Engineer: A histidine on a loop of the target sits against the binder's second helix. The target is a HAD family hydrolase from Chloroflexota, possibly just one domain of it, and the binder is a 90-residue minibinder.

Target: MPHLISFDIDGTLVTGNGPGPITLDMVRRALEHGHIIGSCSDRPVQDQKNMWAAAGIEVSFTVLKHKLDDVKVRFTECEVYYHIGDTDMDKHYAQLSGFEFVQVQIMEPHPWMFDEDNEVKWGPQGRGMPNQQPTRPAATPHATIEAAVPQPDAWG

Starting binder: QKERERFEELAREMKRLIKKLKYAKDIEEAFMFFRKVIRVFQEAEKLPGEEAEIFQYYFYESYNVYRAVYYRLQRGRGSSRRKREGEKAQ

Here is the predicted structure of the unmutated complex.
Amino acid sequence: MPHLISFDIDGTLVTGNGPGPITLDMVRRALEHGHIIGSCSDRPVQDQKNMWAAAGIEVSFTVLKHKLDDVKVRFTECEVYYHIGDTDMDKHYAQLSGFEFVQVQIMEPHPWMFDEDNEVKWGPQGRGMPNQQPTRPAATPHATIEAAVPQPDAWG
Amino acid sequence: QKERERFEELAREMKRLIKKLKYAKDIEEAFMFFRKVIRVFQEAEKLPGEEAEIFQYYFYESYNVYRAVYYRLQRGRGSSRRKREGEKAQ
Repeated sequence: MPHLISFDIDGTLVTGNGPGPITLDMVRRALEHGHIIGSCSDRPVQDQKNMWAAAGIEVSFTVLKHKLDDVKVRFTECEVYYHIGDTDMDKHYAQLSGFEFVQVQIMEPHPWMFDEDNEVKWGPQGRGMPNQQPTRPAATPHATIEAAVPQPDAWG
Repeated sequence: QKERERFEELAREMKRLIKKLKYAKDIEEAFMFFRKVIRVFQEAEKLPGEEAEIFQYYFYESYNVYRAVYYRLQRGRGSSRRKREGEKAQ
């Protein structure tokens, strides 16, 4: 089953303003892995579409962040739903929409981020980020998560 | 005409919130004001297309302000790791 990967743009993708560490080559490899790809950003939807068109990448969705739950309604047959972003607003909407939030500044590499040399070539804003596969086994049973949705005050 | 009055009311509210967001004292306050901006924008999305399009510029402006404020406050939070003390937010 595919993963669904929702990308924030600014601070997350190299095409953002400001640019983030995730390169377009990484996005293309995610597509090659069979994943469903789109953007979720507070940029206007047409601006998101223009960015993807300029990159020559066909994505499955472009939404504003407060509409992220619409993506899960449209694409119901994915193994995992990720939202990769850089701020607490990304975390907020990912959690409200049932997405696993991935904070781009500190993320571990996903399999689709490795190139043919088994290297993760982050964009310029990714200096110092992890570039090797995690050594710990991935034993997180996604289907066993009991509806433990924390209240909005997540700091403490 | 009532539509135009609604547009101007939402625009005024949006501009007021952007100013409050710019002067937010901590990340929690910035987050709160930007969520209110989003709610105003959700109301504006109900306007006819041309008016709703104008609000995309207001929303994008507020989004850029939020990002700038967020990163400024995030760096300060990491440097001076102090609990919030004294409830006198002026």

What surrounds that histidine?

Analyst: It is His66, and the binder's helix 2 covers it along with the target's Leu64, Met89 and His92. Helix 3 runs past the target's Pro44 and Arg43 to an acidic stretch that includes Asp10, Asp42 and Asp86. All structures and binding changes here are computed predictions, not observations.

Engineer: If we make N64R in the binder, do we lose affinity?

Analyst: No, we are predicted to gain it. Neither asparagine nor arginine at this helix 3 position holds a steady target contact. Added positive charge may suit the acidic site, or arginine may favour the helix, but both are guesses. This candidate becomes the incumbent, the design to build on and beat.

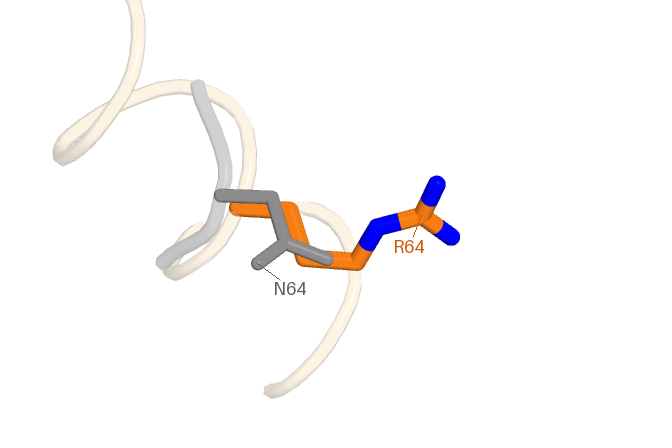
N64R, with the old side chain gray and the new one orange; target residues, blue in the close-ups, are too distant to appear here. These views use one predicted model apiece and draw its polar contacts as dashes; the text goes by what most predictions agree on, which may be fewer bonds.

Engineer: Explain how F31M changes binding.

Analyst: It sharply erodes predicted binding. The binder's Phe31, on helix 2, rests against the target's Asp88, Met89 and His92. Methionine keeps Asp88 and Met89 but loses His92, and the binder shifts. A flat, rigid ring probably spans this patch better than a flexible chain. Phe31 stays.

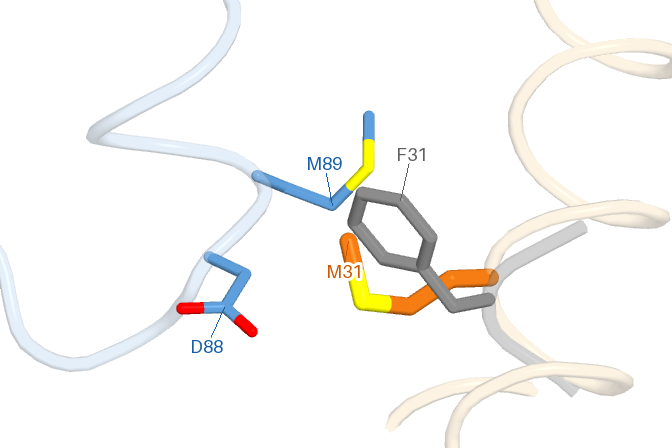
F31M beside the target's Asp88 and Met89, with the old binder overlaid on the new pose.

Engineer: What verdict would you give F31L/Y63F?

Analyst: Very unfavourable; predicted binding drops steeply. Leucine removes the ring at 31, while phenylalanine removes the hydroxyl from the binder's Tyr63, a helix 3 residue that initially hydrogen-bonds to the target's Asp10 and touches Asp42. The candidate cannot be placed reliably, so its contacts are unknown and neither substitution can be singled out. Both are dropped.

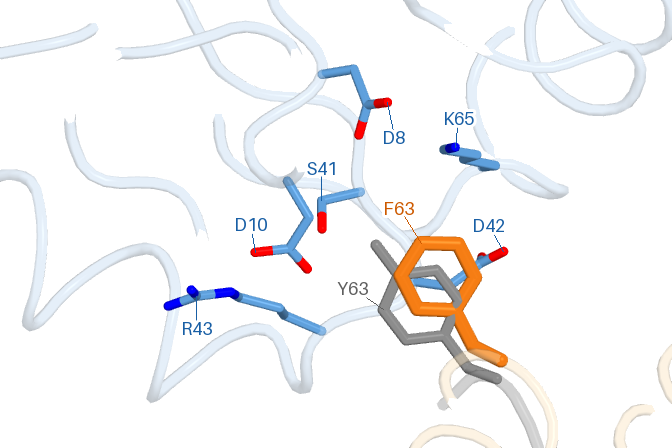
Y63F overlaid on the earlier pose, near the target's Asp10, Asp42, Arg43 and Lys65.

Engineer: Does F41L undermine what the incumbent already does well?

Analyst: Yes, severely, in the prediction. The binder's Phe41, on helix 2, covers the target's Leu64 and His66, whereas leucine reaches only His66. The binder moves, and its Phe31 loses the target's Asp88. The larger ring seems to help seat the whole helix, and it is retained.

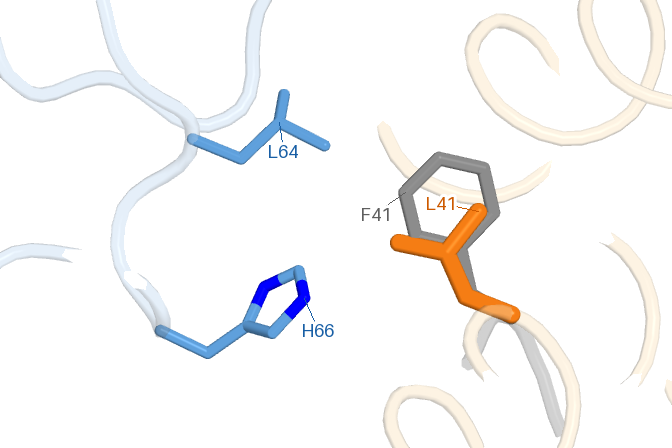
F41L with the target's Leu64 and His66, the old binder overlaid on the new pose.

Engineer: If we make Y60N, do we lose affinity?

Analyst: Yes, predicted affinity falls a long way. The binder's Tyr60, on helix 3, lies against the target's Arg43 and Pro44, both natural partners for an aromatic face. Small, polar asparagine offers no such surface, which may be why no dependable binding arrangement emerges. The incumbent stands.

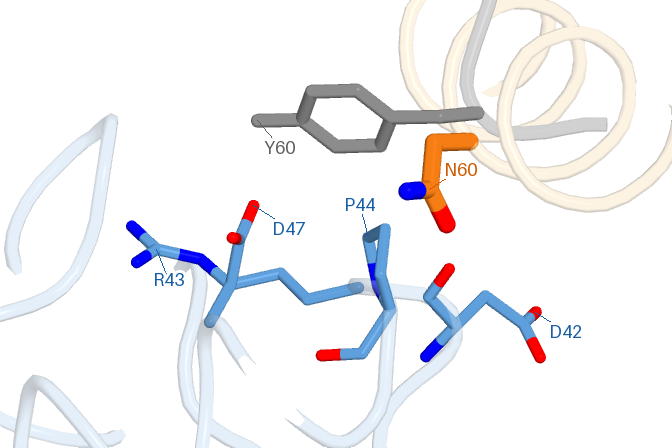
Y60N overlaid on the earlier pose, near the target's Asp42, Arg43, Pro44 and Asp47.

Engineer: How does I38M change binding?

Analyst: It erodes modelled binding. At this helix 2 position, isoleucine and methionine both touch the target's His66 and Tyr93, although the binder shifts with methionine. The partners are unchanged, so they don't explain the loss; perhaps the compact, branched shape fits better. Ile38 remains.

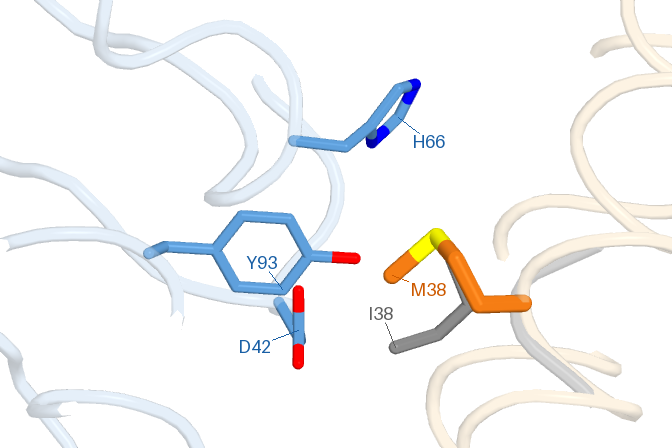
I38M near the target's Asp42, His66 and Tyr93, with the old binder overlaid on the new pose.

Engineer: What is your verdict on Y60I?

Analyst: Unfavourable; computed binding goes down. The binder adopts a different pose, with Ile60 against the target's Pro109 instead of Arg43 and Pro44. Taken with the asparagine result, this suggests that the position needs tyrosine's ring or reach, and that hydrophobicity alone is insufficient. We keep Tyr60.

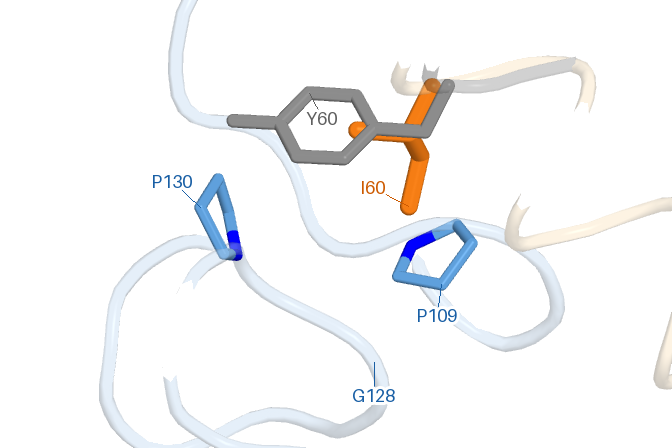
Y60I near the target's Pro109, Gly128 and Pro130, with the old binder overlaid on the new pose.

Engineer: Does Y66M undermine the incumbent?

Analyst: Yes, the expected loss is large. The binder's Tyr66, on helix 3, leans on the target's Met89, and with methionine in its place the pose becomes uncertain. Aromatic rings pair well with methionine's sulfur, so losing that pairing is a plausible cause. The substitution is discarded.

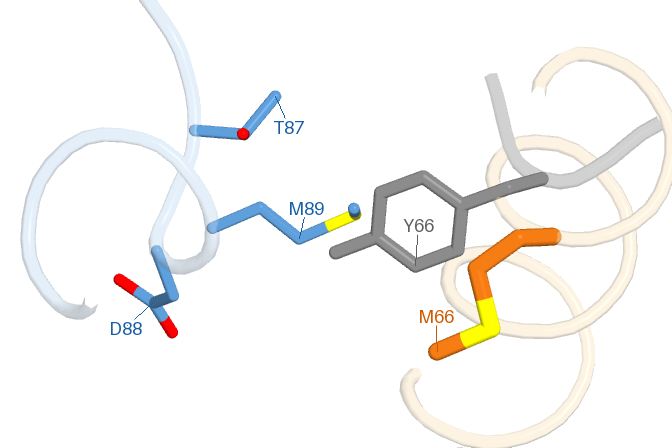
Y66M near the target's Thr87, Asp88 and Met89.

Engineer: If we make F59N, do we lose affinity?

Analyst: No, the prediction is a gain. The binder's Phe59, on helix 3, presses against the target's Asp42, which asparagine only grazes. The binder's Phe34 and Tyr60 now reach Asp42 and its Gln56 meets the target's Leu64, though its Ile38 lets go of Tyr93. I infer that the bulky ring crowds the aspartate, and removing it lets the neighbours settle. This is the new incumbent, carrying N64R/F59N.

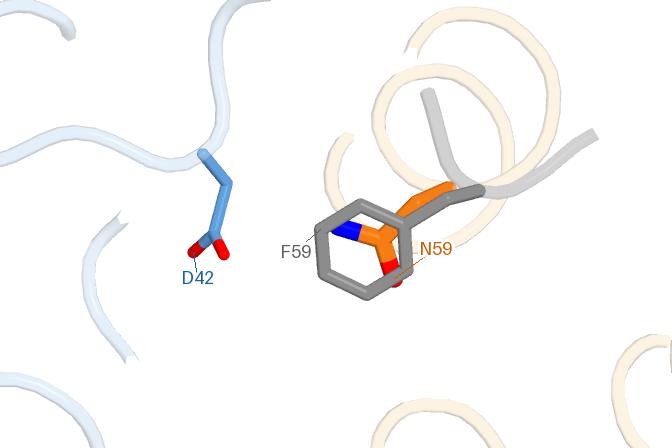
F59N beside the target's Asp42.

Engineer: Briefly, what does Y57S do to binding?

Analyst: It leaves predicted binding about as is. In the incumbent, Tyr57 on helix 3 rests on the target's Pro44. Serine hardly reaches it, and the binder shifts. That contact looks dispensable, perhaps because the binder's Tyr60 also covers the proline. With no clear gain, Tyr57 stays.

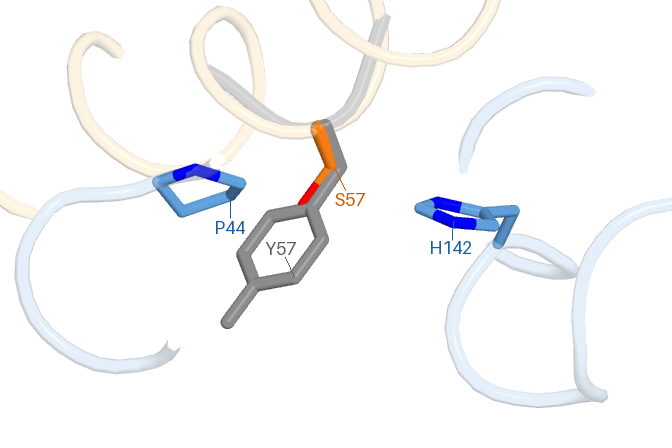
Y57S near the target's Pro44 and His142, with the old binder overlaid on the new pose.

Engineer: What verdict would you give R35F/E45D?

Analyst: Strongly unfavourable; modelled binding goes far down. Both are on helix 2. The binder's Arg35 lies along the target's Met89 and His92, whereas phenylalanine merely brushes His92. Asp45 keeps glutamate's hydrogen bond to the target's His66 and salt bridge with Lys67, but the pose shifts. Lost packing at 35 could be responsible, or the shorter acid could pull the helix out of place. This candidate cannot separate the two, and neither is kept.

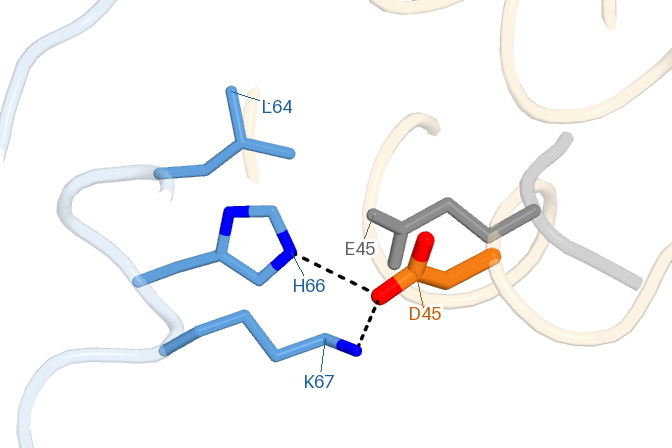
E45D with the target's Leu64, His66 and Lys67.

Engineer: Does E8R/Y70W undermine what the incumbent does well?

Analyst: No, it is predicted to keep pace. Position 8, on helix 1, has no lasting target contact with either side chain. On helix 3, tryptophan keeps Tyr70's packing against the target's Thr87 and Asp88 and adds a hydrogen bond to Asp88. Meanwhile the binder's Phe34 loses the target's Asp42. With no net benefit, the incumbent is unchanged.

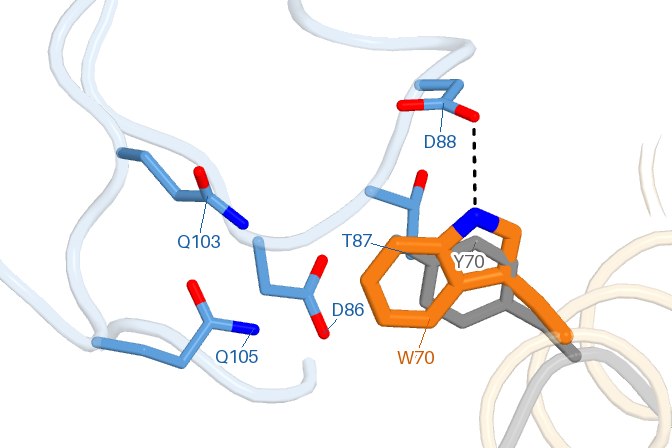
Y70W among the target's Asp86, Thr87, Asp88, Gln103 and Gln105.

Engineer: If we make Q42M/Y63A, do we lose affinity?

Analyst: No, computed affinity rises. On helix 2, the binder's Met42 lies against the target's His66, as glutamine does, but offers a less polar surface. The binder's Tyr63 by now touches the target's Asp42 and hydrogen-bonds to Lys65, and alanine keeps only the Asp42 contact. The binder shifts, and its Phe34 leaves Asp42. Better cover for the histidine or less crowding at the aspartate could account for the gain, but neither substitution appears alone. Both join the incumbent.

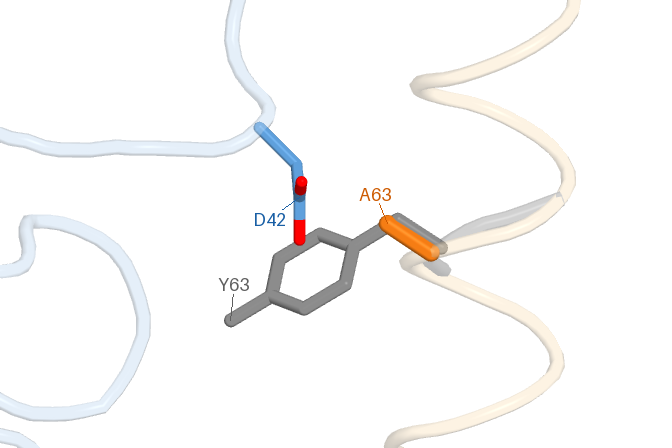
Y63A beside the target's Asp42, with the old binder overlaid on the new pose.

Engineer: How does Y70W by itself change binding now?

Analyst: It leaves expected binding essentially unchanged. Tryptophan again covers the target's Thr87 and Asp88 and hydrogen-bonds to Asp88, this time with a shift in pose. An extra hydrogen bond may bring little when water can already satisfy the aspartate. Tyr70 is retained.

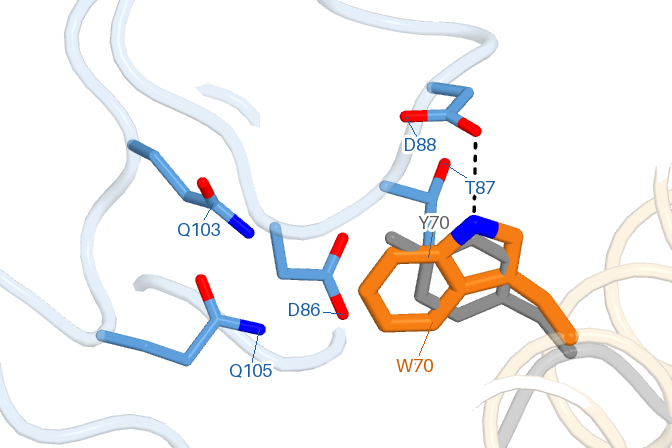
Y70W near the target's Asp86, Thr87 and Asp88.

Engineer: And your verdict on I54A/Y70W?

Analyst: Neutral; predicted binding is roughly flat. Position 54, on helix 3, makes no persistent target contact as isoleucine or alanine. Trp70 repeats its packing and its bond to the target's Asp88, while the binder shifts and its Arg35 loses the target's Met89. Neither substitution is carried forward.

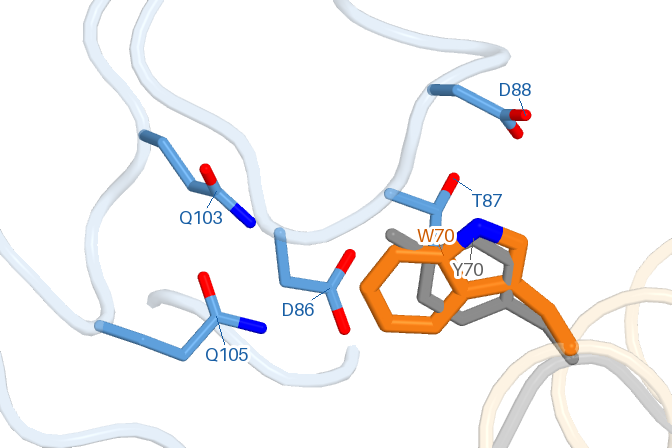
Y70W, from the I54A/Y70W candidate, near the target's Thr87, Asp88 and Gln105.

Engineer: Which design comes out best overall?

Analyst: The one carrying Q42M/F59N/Y63A/N64R. It is predicted to bind far better than the start, with a confidently modelled interface.

Final binder: QKERERFEELAREMKRLIKKLKYAKDIEEAFMFFRKVIRVFMEAEKLPGEEAEIFQYYNYESARVYRAVYYRLQRGRGSSRRKREGEKAQ

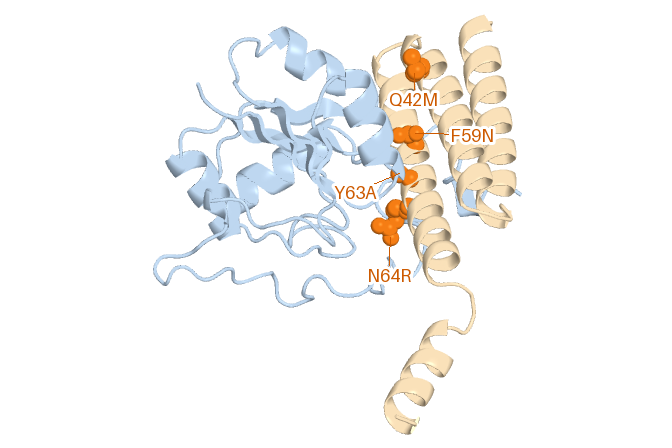
The final complex, with the target pale blue, the binder pale orange and the side chains that differ from the start as orange spheres.

Engineer: So what does this target want from a binder?

Analyst: The predictions favour aromatic rings at four binder positions: Phe31 over the target's Asp88, Met89 and His92; Phe41 over Leu64 and His66; Tyr66 on Met89; and Tyr60 on Arg43 and Pro44. In the final design, Tyr60 also hydrogen-bonds to the target's Asp10. Every non-aromatic replacement tried at these positions lowers predicted binding, so avoid trimming them.

Beside the target's His66, the predictions prefer isoleucine to methionine at 38. Near its Asp42, they favour small, polar Asn59 over phenylalanine. Ala63 and Met42 are supported only as a pair, and Arg64 helps without a steady contact. Position 70 accepts tyrosine or tryptophan, and 57 tolerates serine.

Avoid combining phenylalanine at 35 with aspartate at 45; Arg35 and Glu45 fare much better in the model, with Glu45 bonding to the target's His66 and Lys67. The binder's Arg67 engages the target's Asp10 and Asp86, and its Tyr71 bonds to Asp86 and Gln105. Those two are never varied, so keeping them rests on their modelled contacts alone.